Binder edits against a cyclic nucleotide-binding domain-containing protein

The target is a cyclic nucleotide-binding domain-containing protein from an Actinomycetota bacterium.

Target sequence: MTTQIGLFRNARHVRDLAPGEVLFTVGDHGDAMFSVLEGSISLLDGDRLVEAVGPGGIIGELVLVEPGPRSLHAVATAPTRVAVVGEQEFHFLVQEHPSFALSVMKVMAERLRRNDATARGATPPASA

Starting minibinder sequence: SEFEKALKELKKSIDRYKFLQKEGGSDEALEELFRKFERRAVKLFQPISKVFRENIDISPEAIERFLEVVREASRIEPDYLYNSQ

Folding the sequences together gives this model.
């Protein structure tokens, strides 16, 4: 379980979500990422579960790496608490905490590995 | 590729740490090499993240090599990654 999420002990904002509560949906304008402190968030692409993210996990980092709308639907599946990391704090953490920079890249790599294994046999939609 | 170049750069940096450790380098010299690795990782954040976001020309083997570099960094400083348990 979470013994420590050291970089987010001082998060400026914490948000609580009830089960079924939506954190964000596809197409939303996003200006923050989230770190799960307690509970679980499911990431969905349409009806497909992409990932269930538990304590220590990161969600929504893509809009901070490169601006754009949310690409997935995020919903709490248990009572959930997240740290909210805005754009300024994200860039500060990347520059001042190499462990955070590596963690973001690790999460992106892991998601790429997982999605690549799942999606290689599928033809992308023409509208993508 | 740009990803392969960045990955080689990070790998080389952490391998220099491991080499000096094997040769009996001082704690101060080892710490300096690891901080150089850290500065390199920060500098490479944007180009590596861009490649990951674009999801183009990344082999599964290259992804695994990157994850190994991250694990090696976690062995040196266990506070890397939120739960390098």
């Amino acid at each position: 379980m979470t013994t420590q999420i050291g970089l987010f002990r001082n998060a400026r904002h914490v948000r609580d979500l009830a089960p079924g509560e939506v954190l964000f949906t596809v197409g939303d304008h996003g200006d923050a990422m989230f770190s799960v402190l307690e509970g679980s968030i499911s990431l969905l692409d349409g009806d497909r579960l992409v990932e269930a993210v538990g304590p220590g996990g990161i969600i929504g980092e893509l809009v901070l790496v490169e601006p754009g709308p949310r690409s997935l639907h995020a919903v709490a599946t248990a009572p959930t608490r997240v740290a909210v990391v805005g754009e300024q704090e994200f860039h500060f953490l990347v520059q001042e905490h190499p462990s955070f920079a590596l963690s973001v890249m690790k999460v992106m790599a892991e998601r790429l590995r997982r999605n690549d294994a799942t999606a290689r046999g599928a033809t992308p939609p023409a509208s993508a | 590729s740009e990803f392969e170049k960045a990955l080689k750069e990070l790998k080389k940096s952490i391998d220099r740490y491991k080499f000096l450790q094997k040769e009996g380098g001082s704690d101060e010299a080892l710490e300096e090499l690891f901080r150089k690795f850290e500065r390199r990782a920060v500098k490479l954040f944007q180009p590596i993240s861009k490649v990951f976001r674009e999801n183009i020309d990344i082999s599964p083997e290259a992804i695994e090599r990157f994850l190994e570099v991250v694990r090696e960094a976690s062995r040196i400083e266990p506070d890397y990654l939120y739960n390098s348990q």

All structures and binding effects described here are computed predictions, not experimental findings.

Mutant 1. The binder carries F66→L, L67→R and L81→I. In helix 3, F66 rests on target M105 and A109, and L67 on target A109, E110 and R113; loop residue L81 only grazes target S99, L102, S103 and K106. Taken together, the edits appear to strongly disfavor predicted binding, and the starting design remains the baseline. No reliable bound structure emerges. A smaller side chain at 66 and a positive charge near target R113 are plausible causes, but neither is isolated.

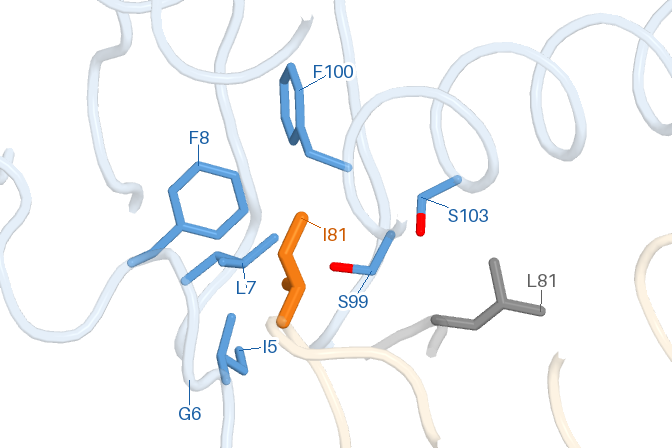
L81→I laid onto the baseline pose near target S99, F100 and S103, with the old side chain gray, the new one orange and target residues blue. Throughout, dashed lines are the polar contacts of just the one model drawn; the text goes by what most predictions agree on, which may be fewer bonds.

Mutant 2. G25→A alters a binder loop residue that has no persistent contact with the target. In the model, the change seems to hurt binding severely, and it is dropped. The binder can no longer be placed with confidence. Contacts do not explain this; the loop may need a backbone conformation that glycine adopts more readily than alanine.

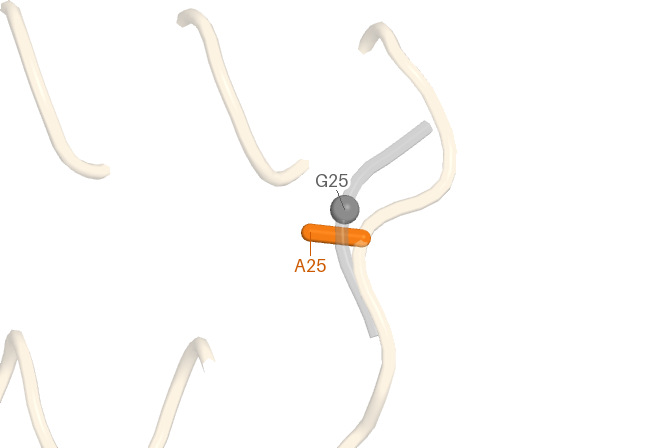
G25→A laid onto the baseline pose, with no target residue near enough to be drawn.

Mutant 3. The edits are E38→M, V42→I and F66→D. Binder E38 and V42, in helix 2, both lie against target P98, while F66 covers target M105 and A109. Were the binder to take on all three, the predicted result would be a large loss of binding, so the baseline stands. The model finds no dependable arrangement for the complex. Burying a carboxylate against methionine and alanine is probably costly, although the helix 2 edits may contribute.

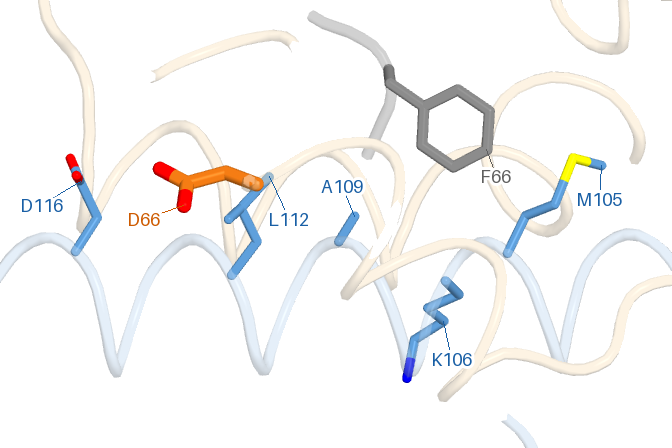
F66→D laid onto the baseline pose near target M105, K106 and A109.

Mutant 4. This mutant combines I48→V, F52→L and N83→H. In binder helix 2, I48 contacts target M105 and F52 contacts target M108 and L112; loop residue N83 brushes target G56. The computed binding call for the set is a loss, and it is not kept. The binder repositions: V48 meets target M108 and L112, L52 meets target L62, R111, L112 and N115, and H83 makes no lasting contact. Binder V42 also trades target P98 for V94. Shrinking two neighboring hydrophobic side chains may loosen the fit, but their separate effects are unresolved here.

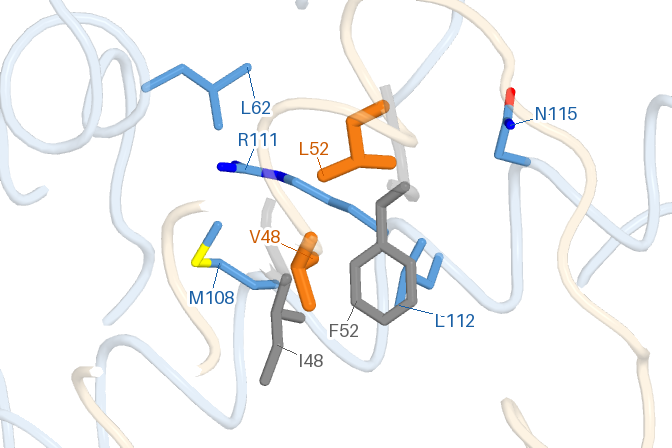
F52→L and I48→V near target L62, M108, R111, L112 and N115, with the old binder laid onto the new pose.

Mutant 5. Y80→A removes an aromatic ring from the binder's C-terminal loop, where it lies across target P98, S99 and L102. Relative to the baseline, the edit greatly weakens the predicted association and is discarded. No trustworthy complex is obtained. A methyl group probably cannot cover the proline and leucine as tyrosine does.

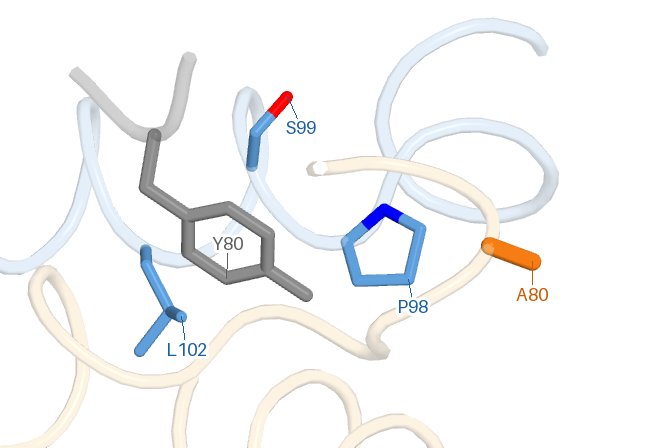
Y80→A laid onto the baseline pose beside target P98, S99 and L102.

Mutant 6. The edits are E64→Q, Y80→W and Y82→R. Binder E64, in helix 3, forms a salt bridge with target R113; Y80 contacts target P98, S99 and L102, and Y82 contacts target I5 and S103. Of note, the combination sharply weakens predicted affinity, leaving the baseline in place. The binding mode becomes uncertain. Neutralizing the salt bridge, enlarging one ring and replacing another with a charged side chain could each be responsible.

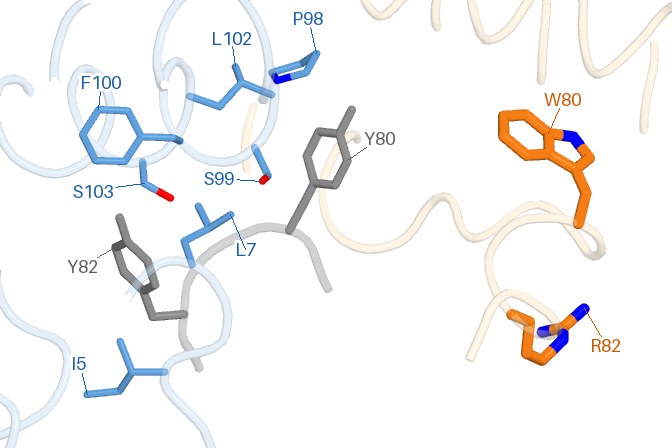
Y82→R and Y80→W laid onto the baseline pose near target I5, P98, S99, L102 and S103.

Mutant 7. Q46→N shortens a polar side chain in binder helix 2 that does not consistently reach the target. Taken on its own, the edit appears to favor predicted binding, and this mutant becomes the baseline. N46 makes no regular target contact either, so direct contacts do not account for the gain. An indirect effect on how the helix sits is possible.

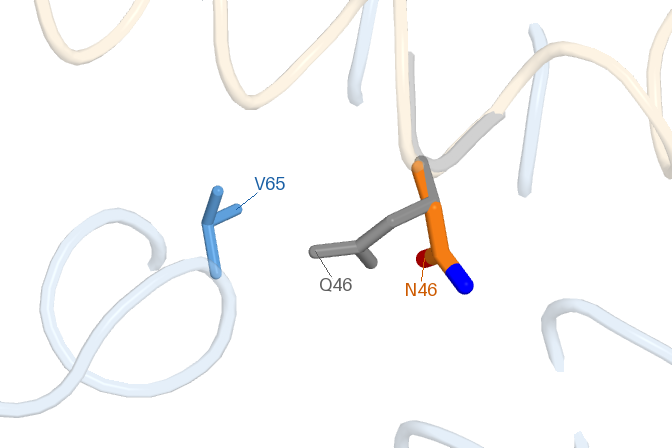
Q46→N, shown with target V65.

Mutant 8. F52→Y adds a hydroxyl to a binder ring that, in the new baseline, contacts target M105, M108, A109 and L112. The change seems to do essentially nothing to modelled binding and is not retained. The binder settles differently, with Y52 against target L62, V65, E66, M108, R111 and L112. Binder P60 and I63 reach target D116, while binder F37 leaves target L102. The site apparently accommodates either ring, and the gained and lost contacts may offset one another.

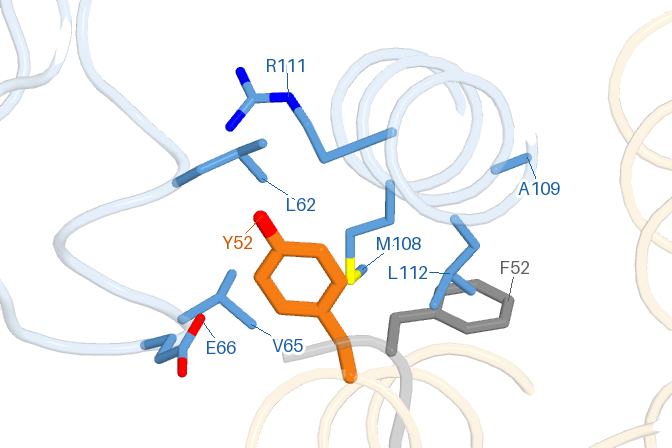
F52→Y among target L62, V65, E66, M108, R111 and L112.

Mutant 9. N83→Y places a ring in the binder's C-terminal loop, where N83 only skims target Q4. Were the binder to take on this edit, the expected result would be no real change in binding, so N83 stays. Y83 leans on target K106, and binder Y82 picks up target T3. These contacts may be too peripheral to matter.

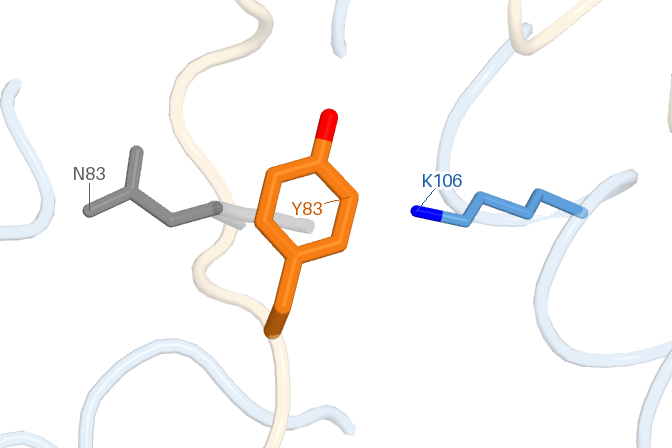
N83→Y beside target K106, with the old binder laid onto the new pose.

Mutant 10. The edits are E38→G, R53→E and L67→A. Binder E38 contacts target P98, R53 in helix 2 contacts target V65 and E66, and L67 spans target K106, A109, E110 and R113. The predicted binding call is a loss, and the baseline is unchanged. In a displaced pose, G38 and A67 scarcely reach the target, and E53 sits near the similarly charged target E66. Binder R35 gains a hydrogen bond to the backbone of target E96, but binder A41 and V42 lose contacts. Reduced packing and charge repulsion probably outweigh the gains, though no single edit can be blamed.

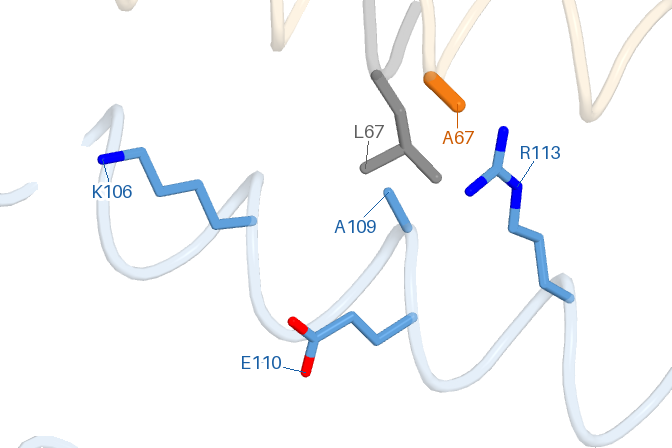
L67→A near target K106, A109, E110 and R113.

Mutant 11. This mutant combines I58→Y, I63→K and Y82→L. Binder loop residue I58 lightly touches target L112, I63 in helix 3 sits against target A109, L112 and R113, and Y82 now rests on target G56 and G57. Relative to the baseline, the set greatly weakens the computed association and is set aside. The binder moves, leaving Y58 off the target, K63 on target L112 alone and L82 just reaching target T3. The salt bridge from binder E64 to target R113 also disappears. Lysine may be ill suited to a largely nonpolar site beside an arginine, but the missing ring at 82 could matter as much.

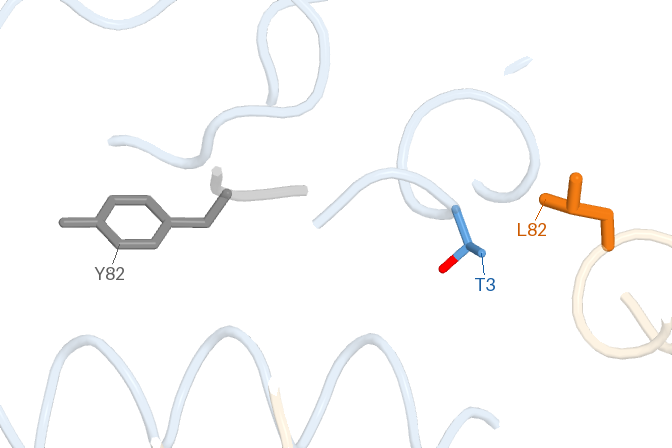
Y82→L near target T3, with the old binder laid onto the new pose.

Mutant 12. The edits are F45→Y, E77→Q and S84→E. Binder F45, in helix 2, occupies a hydrophobic patch formed by target F90, V94, A101, V104 and M105; loop residues E77 and S84 have no stable target contacts. Of note, the combination improves predicted affinity, and all three edits join Q46→N in the baseline. Y45 contacts target V94, V104, M105 and M108, Q77 stays clear of the target, and E84 forms a salt bridge with target K106. Binder I48, F52 and Y82 gain target A109, V65 and I58, respectively. The new charge pair and the adjusted packing are both credible explanations, and this mutant cannot separate them.

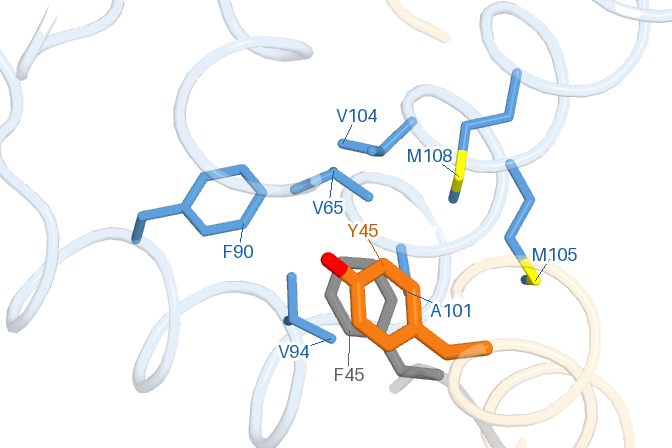
F45→Y among target F90, V94, A101, V104, M105 and M108.

Mutant 13. E38→K reverses the charge of a binder residue that lies against target P98. Taken on its own, the edit appears to disfavor predicted binding and is not carried forward. K38 still contacts target P98, but binder F37, F66 and L81 all lose target L102. That loss may underlie the result, although the local contacts do not show why lysine would cause it.

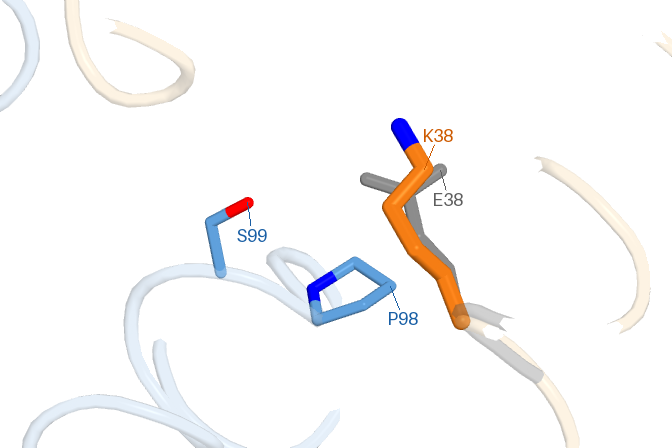
E38→K beside target P98 and S99.

Mutant 14. I48→V, now tested alone, trims a binder side chain that contacts target M105, M108 and A109. The change seems to hurt modelled binding, so I48 is kept. V48 retains only target M108, and as the binder reorients, its F37, V51 and I63 lose target L102, L112 and A109, respectively. New contacts from binder L44, I63 and F66 apparently do not compensate. Isoleucine's extra carbon probably helps seat helix 2, consistent with mutant 4.

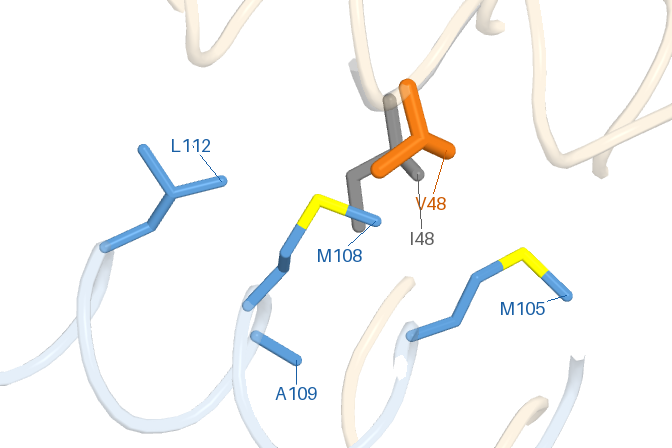
I48→V near target M105, M108, A109 and L112.

Mutant 15. E64→L replaces the binder glutamate that pairs with target R113. Were the binder to take on this edit, the predicted result would be a large loss of binding, and the baseline stands. The model yields no convincing bound state. Leucine cannot form the salt bridge, nor can the glutamine of mutant 6, which suggests that the negative charge matters.

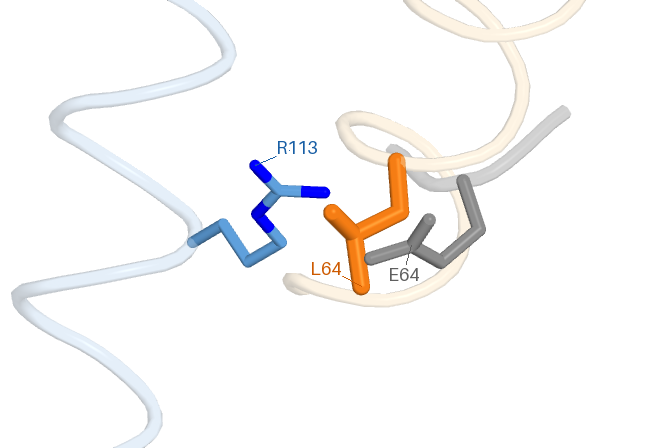
E64→L laid onto the baseline pose beside target R113.

Mutant 16. The edits are V51→T, V70→A and Y82→V. Binder V51, in helix 2, contacts target L112, and V70, in helix 3, contacts target K106. Y82 now nestles among target Q4, F8, I58, S99, F100 and S103, hydrogen bonding to Q4 and, through its own backbone, to S103. The computed binding call is a large loss, and the edits are not adopted. In the altered pose, T51 leaves the target, A70 keeps target K106, and V82 only grazes target T2 and T3. Losing the tyrosine's packing and hydrogen bonds is a likely cause, though the other edits may add to it.

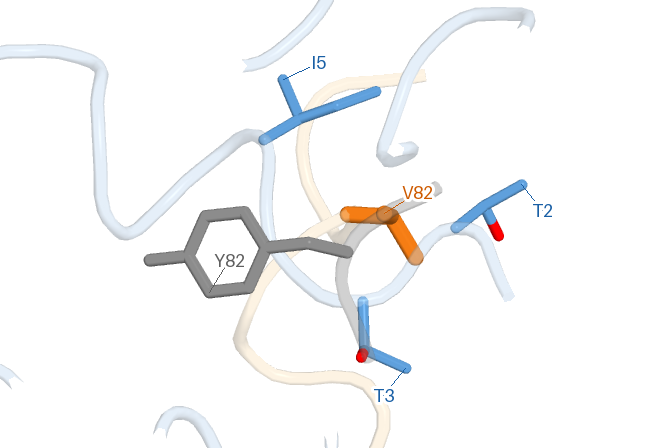
Y82→V near target T2, T3 and I5, with the old binder laid onto the new pose.

The best design overall is mutant 12, which carries F45→Y, Q46→N, E77→Q and S84→E. Its interface is modelled with confidence, and it is predicted to bind far better than the starting design.

Final sequence: SEFEKALKELKKSIDRYKFLQKEGGSDEALEELFRKFERRAVKLYNPISKVFRENIDISPEAIERFLEVVREASRIQPDYLYNEQ

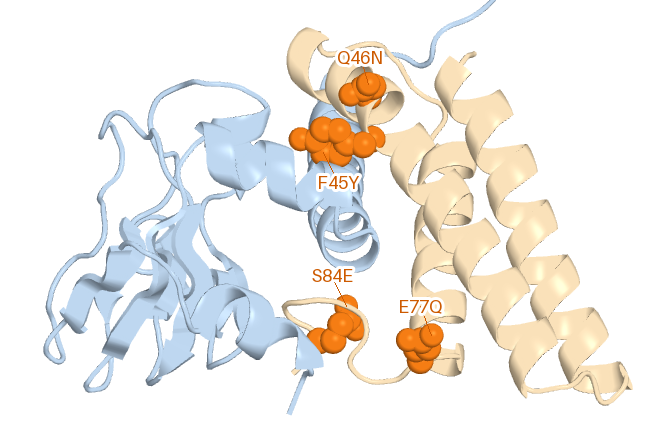
The whole final complex, with the target pale blue, the binder pale orange and the side chains that differ from the start as orange spheres.

The predictions favor broad nonpolar coverage of the target's helical face from P98 to R113. Binder helix 2 supplies an aromatic ring at 45, isoleucine at 48 and phenylalanine or tyrosine at 52, which together cover target V94, V104, M105, M108 and L112. Helix 3 adds I63, F66 and L67 around target A109, though these were only tested alongside other edits.

Around this core, the predictions favor glutamate at binder 64 opposite target R113, and the best design also pairs E84 with target K106. In the binder's C-terminal loop, Y80 appears important, and every mutant lacking Y82 fares much worse, albeit with other edits present. Position 83 tolerates asparagine or tyrosine. Binder G25 and N46 are also preferred, despite making no consistent target contact.

The predictions argue against valine at binder 48, lysine at 38, leucine at 64 and alanine at 25 or 80. On the weaker evidence of combined edits, they also discourage charged side chains at 63, 66 and 67, and an acidic residue at 53 facing target E66.